Designing an antibody against a MutS-like N-terminal domain

The most distinctive residue of this site was a phenylalanine on a strand of the target, directly after an aspartate in the adjoining loop, which placed an aromatic ring beside a negative charge. The target was a DNA mismatch repair protein MutS-like N-terminal domain-containing protein from Chitinophagaceae, and the binder was an antibody Fv. All structures and changes in binding described here were computed, and none was measured.

Target sequence: MSELLKQYKAIKEKYMDAILLFRVGDFYESFDEDAKTVSRCAGIILNDAKRRHAIQYCASLPANTLDTVLRKLVNAGYRVAICEQLEDPKSTKGLARRGVTGLLKPS

Starting design: VH: EVQLVESGGGLVKPGGSLRLSCAASGYSLVIYFMHWVRQAPGKGLEWIGYIFANLDYAHYNEKFKTRFTISVDKAKNSAYLQMNSLRAEDTAVYYCTRLLFVIYGFDYWGQGTLVTVSS VL: DIQMTQSPSSLSASVGDRVTITCRASEDIDDLLAWYQQKPGKVPKLLIYDADSLDTGVPSRFSGTGSGTDYTLTISSLQPEDVATYFCQQFYSSPYTFGQGTKLEIK

Predicted structure:
């Protein structure tokens, strides 16, 4: 299992009650049940990720479309955790560390 | 069966314009990011940009942003590359290719269409 | 822009040889790296994604390793059909740049 997926799972375990938008490069990714919710609520296409057995579904959005997708999710009544890359890749010896920097709740 | 078919290449004079098409079949093009990549004869690969059809959002390599436009026609399951102010250096085979998301890479490529920019 | 530098630019090897091609990124790319094979007169074909995962149908003699800025494609036992140019590509930050290519020939 890739180090990226290990990091995702570790963070998701802390935010099981929220939709996790997980930063990967220029994109935010959502997986499995979160991906289904993102797809349904924000109109993001749900993709079958069968190539990675630990992930069944994914929904990907360009990072600069985040505000549009967030508004749709929060308006639909979901808590959303925004996971950012916390380290400059040039200053690390591997996969950049990530952490949740925002938690949005419905009004 | 998944297929990507580019068309619209040909000979064009410097300063001219050309629109390339990429027809997708065997899947709905809104499922993947559609990218354009080019390869000058005997040279390496150069990324041009993509369109995310779901949000009608295109993103470009800054090198091409002022001259090239990527668009989609969802009803025809097709993507387009509009190229303006063409130069001799734009001579290349142009590919469309698809991306599910960044960790999976470009898994299907079209056969390419040749664009020749010459006086 | 992230520069991808491949080494060597070309090599010649015998059938059965172990072949190693390297790809160095100018900054950490978070394992977001793919390898492609382009046989003469053909279009590029995905070999490896996520730095170390084989695409469906790729022979097991191909493998990918690496992290951070340094990545390696290995062919454990070179076959005649492996004559091609090999490219790496990063997906961390646009423009999603390719390496300049490594041309592999059989002696």
């Amino acid at each position: 299992m890739s180090e990226l997926l290990k990091q995702y799972k570790a963070i998701k375990e802390k935010y099981m009650d929220a939709i996790l938008l997980f930063r990967v490069g220029d994109f935010y990714e959502s997986f499995d049940e979160d991906a289904k919710t993102v797809s349904r609520c924000a109109g993001i296409i749900l993709n079958d990720a069968k190539r990675r057995h630990a992930i069944q579904y994914c929904a990907s959005l360009p990072a600069n479309t985040l505000d549009t997708v967030l508004r749709k999710l929060v308006n639909a009544g979901y808590r959303v955790a925004i996971c950012e890359q916390l380290e400059d890749p040039k200053s690390t010896k591997g996969l950049a560390r990530r952490g949740v920097t925002g938690l949005l709740k419905p009004s | 069966e998944v297929q990507l078919v580019e068309s619209g290449g040909g000979l064009v004079k410097p300063g001219g314009s050309l629109r390339l098409s990429c027809a997708a079949s065997g899947y709905s093009l809104v499922i993947y990011f559609m990218h354009w990549v080019r390869q000058a004869p005997g040279k390496g690969l150069e990324w041009i940009g993509y369109i995310f059809a779901n949000l009608d959002y295109a993103h470009y390599n800054e090198k091409f942003k002022t001259r090239f436009t990527i668009s989609v026609d969802k009803a025809k399951n097709s993507a387009y590359l509009q190229m303006n102010s063409l130069r001799a250096e734009d001579t290349a085979v142009y590919y469309c290719t698809r991306l599910l998301f960044v960790i999976y890479g470009f898994d299907y490529w079209g056969q390419g269409t040749l664009v020749t920019v010459s006086s | 822009d992230i520069q991808m530098t491949q080494s060597p630019s070309s090599l010649s090897a015998s059938v059965g040889d172990r072949v190693t091609i390297t790809c160095r990124a100018s900054e950490d790319i978070d394992d977001l790296l793919a390898w492609y094979q382009q046989k003469p007169g053909k279009v590029p074909k995905l070999l490896i994604y996520d730095a170390d995962s084989l695409d469906t149908g790729v022979p097991s003699r191909f493998s990918g390793t690496g992290s951070g800025t340094d990545y390696t494609l290995t062919i454990s036992s070179l076959q005649p059909e492996d004559v091609a140019t090999y490219f790496c590509q990063q997906f961390y930050s646009s423009p999603y740049t390719f390496g300049q290519g490594t041309k592999l020939e059989i002696k």

Heavy-chain residues carry the prefix H:, light-chain residues carry L:, and target residues have no prefix, so that pair was Asp26 and Phe27. Numbering is sequential along each chain rather than by an antibody scheme. Each trial was built on the running best and compared with it.

Trial 1. H:N54Q + L:Y92R changed both chains of the starting design. H:Asn54 in CDR-H2 had hydrogen-bonded to the Gly43 backbone, while L:Tyr92 in CDR-L3 had packed against Gly25, Gln85 and Pro89 and hydrogen-bonded to Gln85. Predicted affinity rose, and the pair entered the running best. H:Gln54 lay against Ile44 and Ile45 and hydrogen-bonded to the Ile45 backbone. L:Arg92 only grazed the target, and L:Asp28 lost contact with Pro89. The longer amide may have fitted the isoleucine loop better, but neither substitution was tested alone.

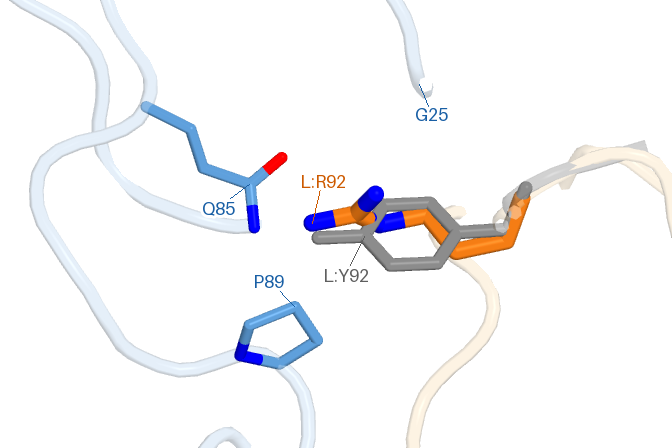
L:Y92R is shown near Gly25, Gln85 and Pro89, with the old side chain gray, the new one orange and target residues blue. Only one of the repeated predictions is pictured each time, with dashes for its possible hydrogen bonds; the text goes by what most predictions agree on, which may be fewer bonds.

Trial 2. H:F52P + H:I103V replaced a CDR-H2 ring that rested on Ile44 and Pro62 and a CDR-H3 residue that brushed Leu4. Predicted binding was greatly reduced, and the pair was dropped. No reliable pose emerged. Proline may have removed useful hydrophobic surface or distorted the loop, although the valine could also have contributed.

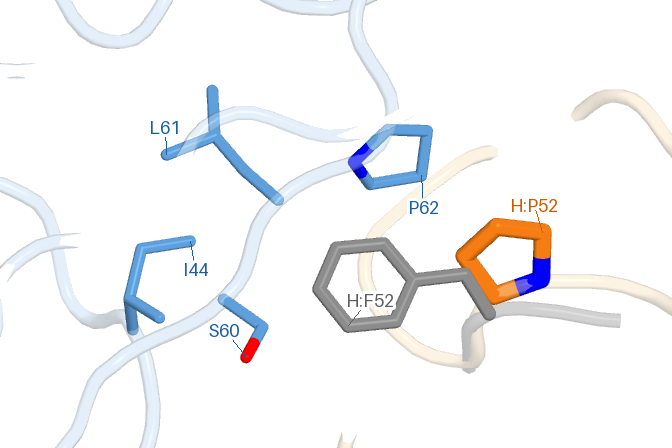
H:F52P is shown near Ile44, Ser60, Leu61 and Pro62, with the variant laid onto the earlier pose.

Trial 3. H:L55Q + H:L100A removed a CDR-H2 leucine that touched Ile44 and Thr65 and a CDR-H3 leucine that touched Asn47. Predicted binding was essentially unchanged, so the running best stood. Both new side chains made only glancing contact, and H:Tyr32 now packed against Asn47. Either the leucines contributed little or that new contact helped offset their loss.

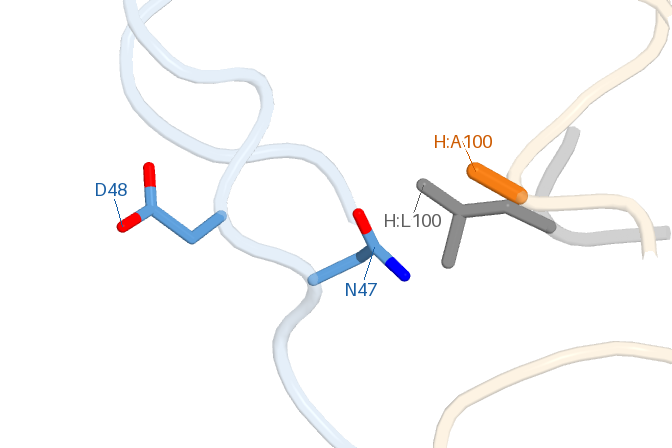
H:L100A is shown beside Asn47 and Asp48.

Trial 4. L:E27D shortened an acidic CDR-L1 residue that had no consistent target contact in the running best. The predicted effect was neutral, and the substitution was not kept. L:Asp27 did form a salt bridge with Lys90. Exposed ion pairs often gain little over the water they displace, which may explain the result.

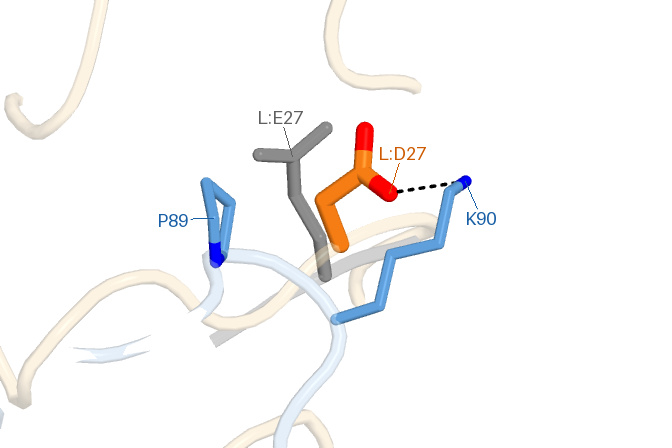
L:E27D is shown near Pro89 and Lys90.

Trial 5. In H:Y50L + L:D30W, the CDR-H2 tyrosine had packed against Phe27, and the CDR-L1 aspartate had made a salt bridge with Arg98 and a hydrogen bond to the Ala96 backbone. The calculation strongly disfavored the pair, which was discarded. The complex could not be modelled with confidence. Losing the aromatic contact, losing the charge pair or fitting in a bulky indole could each have been responsible.

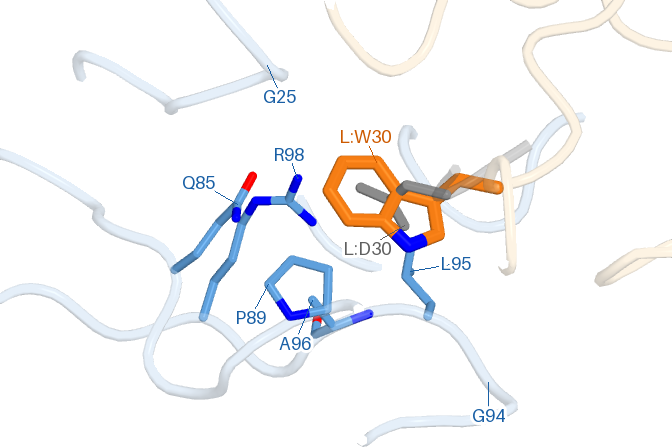
L:D30W is shown with target residues including Leu95, Ala96 and Arg98.

Trial 6. L:L32F enlarged a CDR-L1 side chain that sat against Val24. Predicted affinity fell, and leucine stayed. The phenylalanine still touched Val24, so the contacts did not explain the loss. A rigid ring may simply have fitted the space less well.

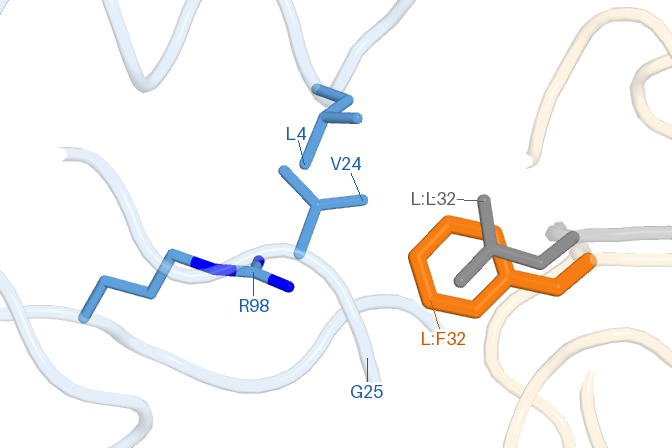
L:L32F is shown with Leu4, Val24, Gly25 and Arg98.

Trial 7. H:F101D + L:R92S replaced a CDR-H3 ring that lay against Glu29 and Phe31 and an arginine that only skimmed Gly25, Asp26 and Gln85. The predicted effect was strongly negative, and neither was retained. The model found no dependable pose. An aspartate near Glu29 could have caused repulsion, and removing the arginine also took positive charge away from Asp26.

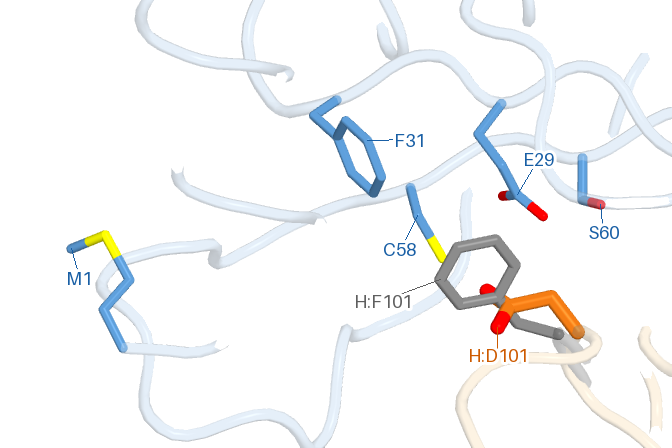
H:F101D is shown near Glu29, Phe31, Cys58 and Ser60.

Trial 8. H:F52I + H:Q54L made two CDR-H2 positions aliphatic. H:Phe52 had touched Ile44 and Pro62, while H:Gln54 had packed on Ile44 and Ile45 and bonded to the Ile45 backbone. Predicted affinity fell sharply, leaving the running best in place. The variant's placement was too uncertain to interpret. A leucine side chain cannot make that hydrogen bond and isoleucine lacks a flat ring, so either loss may have mattered.

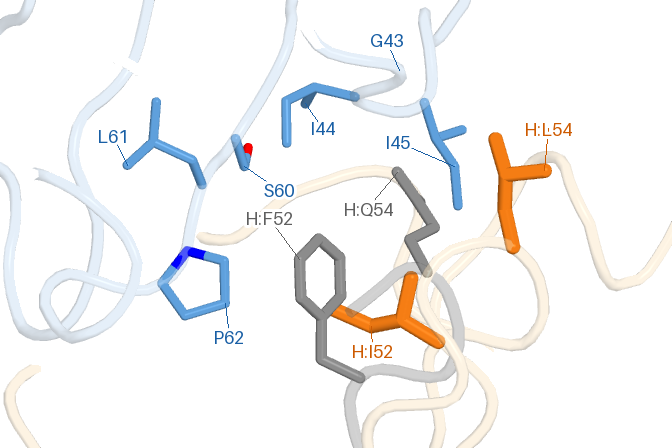
H:F52I + H:Q54L is shown with target residues including Ile44, Ile45 and Pro62.

Trial 9. L:Y96R replaced a CDR-L3 tyrosine that both packed against Asp26 and hydrogen-bonded to it. The substitution was predicted to diminish binding and was set aside. The arginine formed no salt bridge with Asp26 and made only faint contact with Phe27. A well-placed hydroxyl on a rigid ring apparently served better than an opposite charge on a flexible side chain.

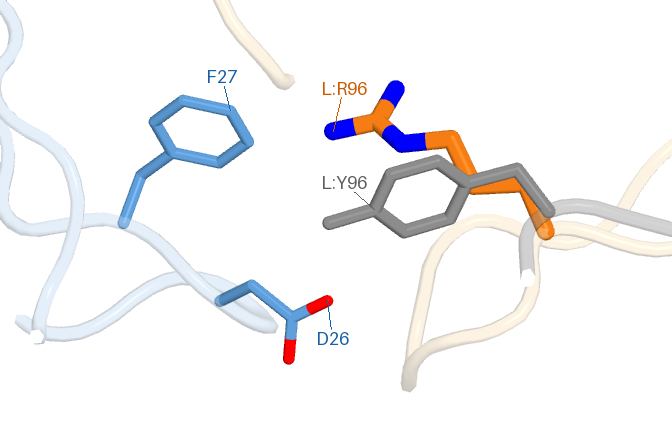
L:Y96R is shown beside Asp26 and Phe27.

Trial 10. L:S94K altered a CDR-L3 residue whose backbone hydrogen-bonded to Asp26. Predicted binding was severely reduced, and serine remained. No trustworthy pose was obtained. Lysine could in principle have made the same backbone bond, so its length or charge may have disturbed the loop's approach.

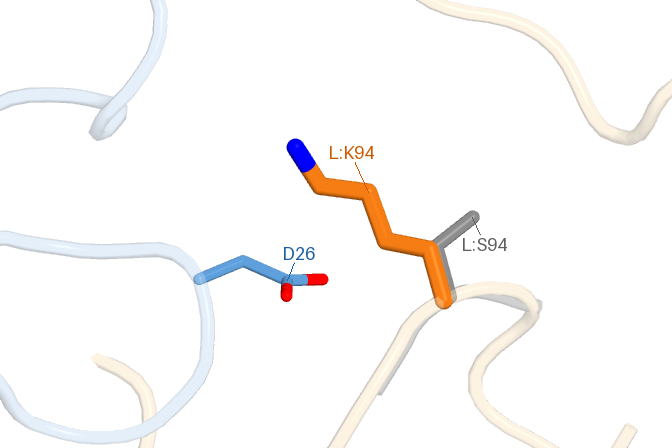
L:S94K is shown near Asp26, with the variant laid onto the earlier pose.

Trial 11. H:I31L + L:Y96R changed a CDR-H1 residue that packed against Ile45 and again replaced the tyrosine bonded to Asp26. This pair was heavily disfavored by the calculation and was dropped. It yielded no convincing pose. Since the arginine alone had cost less, the leucine's different branching probably added to the penalty, at least in this combination.

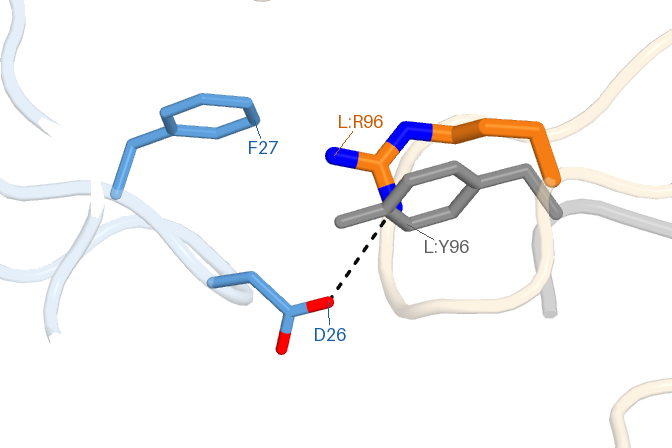
L:Y96R is shown with Asp26 and Phe27 in the double variant.

Trial 12. H:F33Y added a hydroxyl to a CDR-H1 ring that rested against Phe27, Ser60 and Pro62. Predicted binding was improved, and this variant became the running best. The tyrosine kept that packing and added hydrogen bonds to Ser60 and the Leu61 backbone, although H:Phe52 lost contact with Ile44. The gain likely came from satisfying polar groups on the strand without giving up the ring.

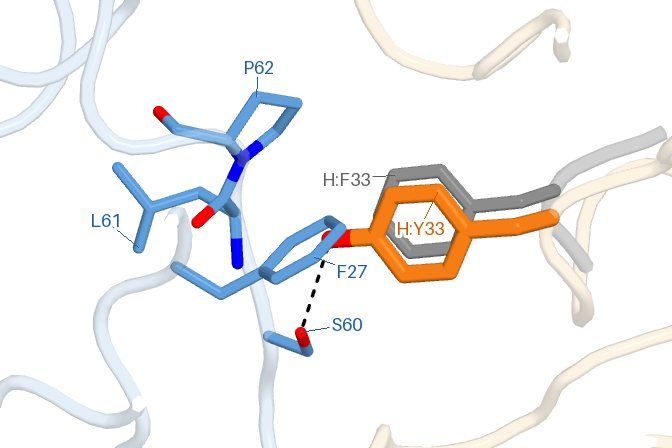
H:F33Y is shown with Phe27, Ser60, Leu61 and Pro62.

Trial 13. H:F52W enlarged the CDR-H2 ring, which by then lay against Leu61 and Pro62. The predicted effect was negative, so phenylalanine was retained. Tryptophan also reached Ile44 and Thr65, and H:Tyr33 gained a bond to the Ser60 backbone, but H:Leu55 lost contact with Thr65. The indole may have crowded its neighbors, so that wider contact did not mean a better fit.

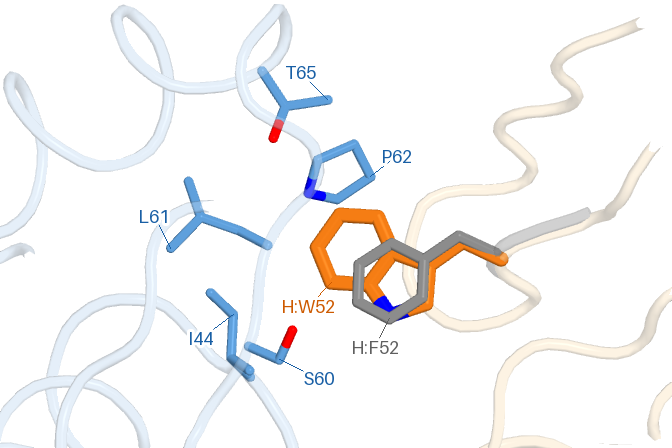
H:F52W is shown among Ile44, Ser60, Leu61, Pro62 and Thr65.

Trial 14. H:F101P put proline in place of the CDR-H3 ring that touched Glu29 and Phe31. It was predicted to boost binding and was carried forward. The pose shifted, with H:Pro101 against Ser60 and H:Ile31 against Ile45. H:Val102 left Val24 and Phe27 for Arg52, packing against it and forming a hydrogen bond through its own backbone, while L:Asp50 lost a bond to Ser2. Proline may have steadied a more suitable loop shape. The ring was evidently dispensable here, so its removal alone was unlikely to explain trial 7.

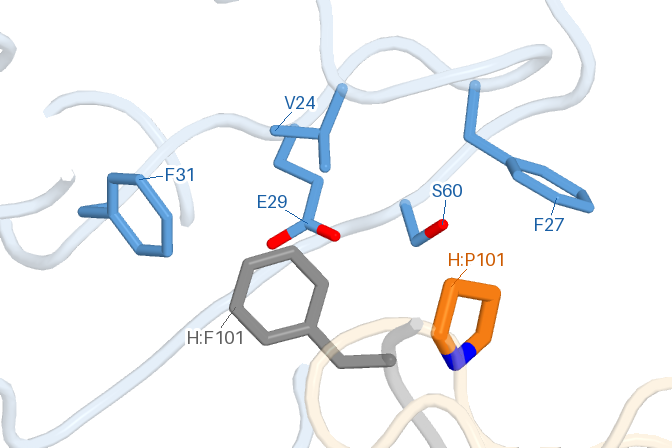
H:F101P is shown with Val24, Phe27, Glu29, Phe31 and Ser60.

Trial 15. L:D30S + L:S94N replaced the aspartate that engaged Arg98 and Ala96 and the serine whose backbone bonded to Asp26. Predicted affinity fell, and the running best stood. L:Asn94 preserved the backbone bond, whereas L:Ser30 only brushed Gly94, Leu95 and Ala96, and H:Ile31 lost contact with Ile45. Losing the aspartate's salt bridge and hydrogen bond was the likeliest cause, though this was not isolated.

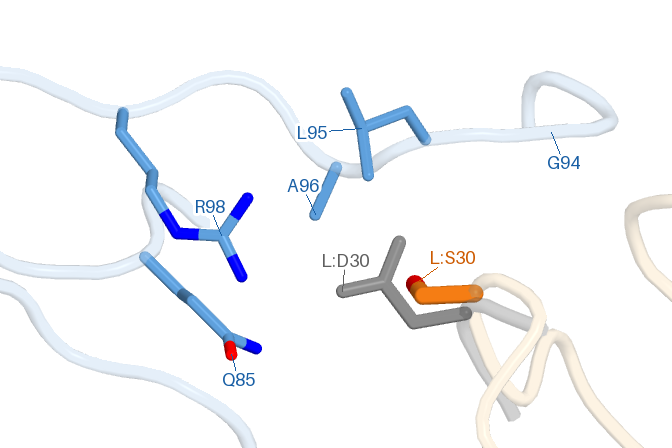
L:D30S is shown with target residues including Leu95, Ala96 and Arg98.

Trial 16. H:I31T + L:S93V changed the isoleucine against Ile45 and a CDR-L3 serine that grazed Asp26. Predicted binding stayed about level, and the pair was not adopted. Threonine kept the Ile45 contact, valine remained peripheral, and H:Val102 gained contact with Glu29. Threonine shares isoleucine's branching at the beta carbon, unlike the leucine of trial 11, which may explain why it was tolerated.

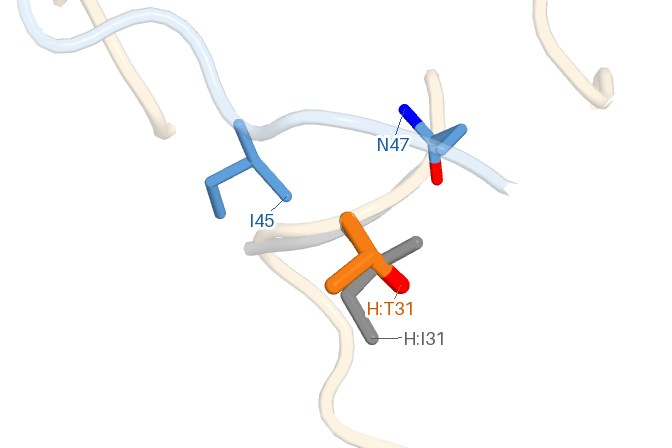
H:I31T is shown beside Ile45 and Asn47.

The overall best was the design from trial 14, carrying H:F33Y + H:N54Q + H:F101P + L:Y92R. Its predicted binding was greatly improved over the start, and its interface was modelled with confidence.

Final design: VH: EVQLVESGGGLVKPGGSLRLSCAASGYSLVIYYMHWVRQAPGKGLEWIGYIFAQLDYAHYNEKFKTRFTISVDKAKNSAYLQMNSLRAEDTAVYYCTRLLPVIYGFDYWGQGTLVTVSS VL: DIQMTQSPSSLSASVGDRVTITCRASEDIDDLLAWYQQKPGKVPKLLIYDADSLDTGVPSRFSGTGSGTDYTLTISSLQPEDVATYFCQQFRSSPYTFGQGTKLEIK

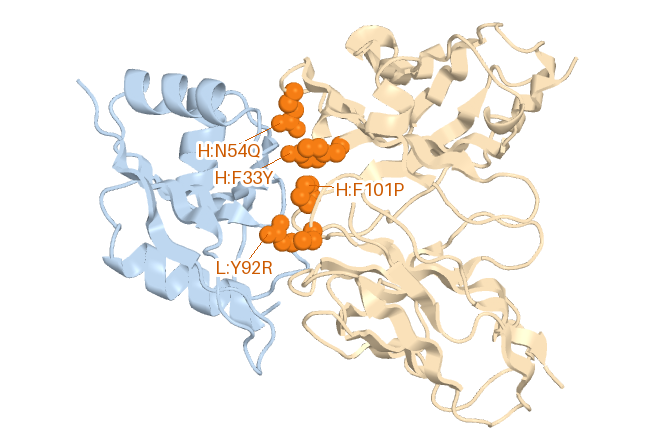
The final complex is shown with the target pale blue, the binder pale orange and the side chains that differ from the start as orange spheres.

The predictions favored a heavy chain that covered Phe27 and Pro62 with rings and supplied hydrogen bonds nearby. That meant tyrosine at H:33 for Ser60 and the Leu61 backbone, and phenylalanine at H:52 for Pro62. The final model also had H:Tyr57 bonded to Asn64 and H:Gln54 to the Ile45 backbone, with beta-branched residues at H:30 and H:31 against Ile45. Proline was preferred at H:101, in a pose where H:Val102 met Arg52 and H:Tyr104 packed against Val24 and Phe27 while bonding to Glu29.

On the light chain, the predictions favored leucine at L:32 against Val24, and tyrosine at L:96 and a small residue at L:94 around Asp26. Aspartates at L:30, L:50 and L:55 paired with Arg98, Arg52 and Arg51 respectively, although the latter two aspartates were never varied. The calculation argued against larger side chains at H:52 and L:32 and against long cationic ones at L:94 and L:96. Less directly, it cautioned against an acid near Glu29 and against removing the charge facing Arg98.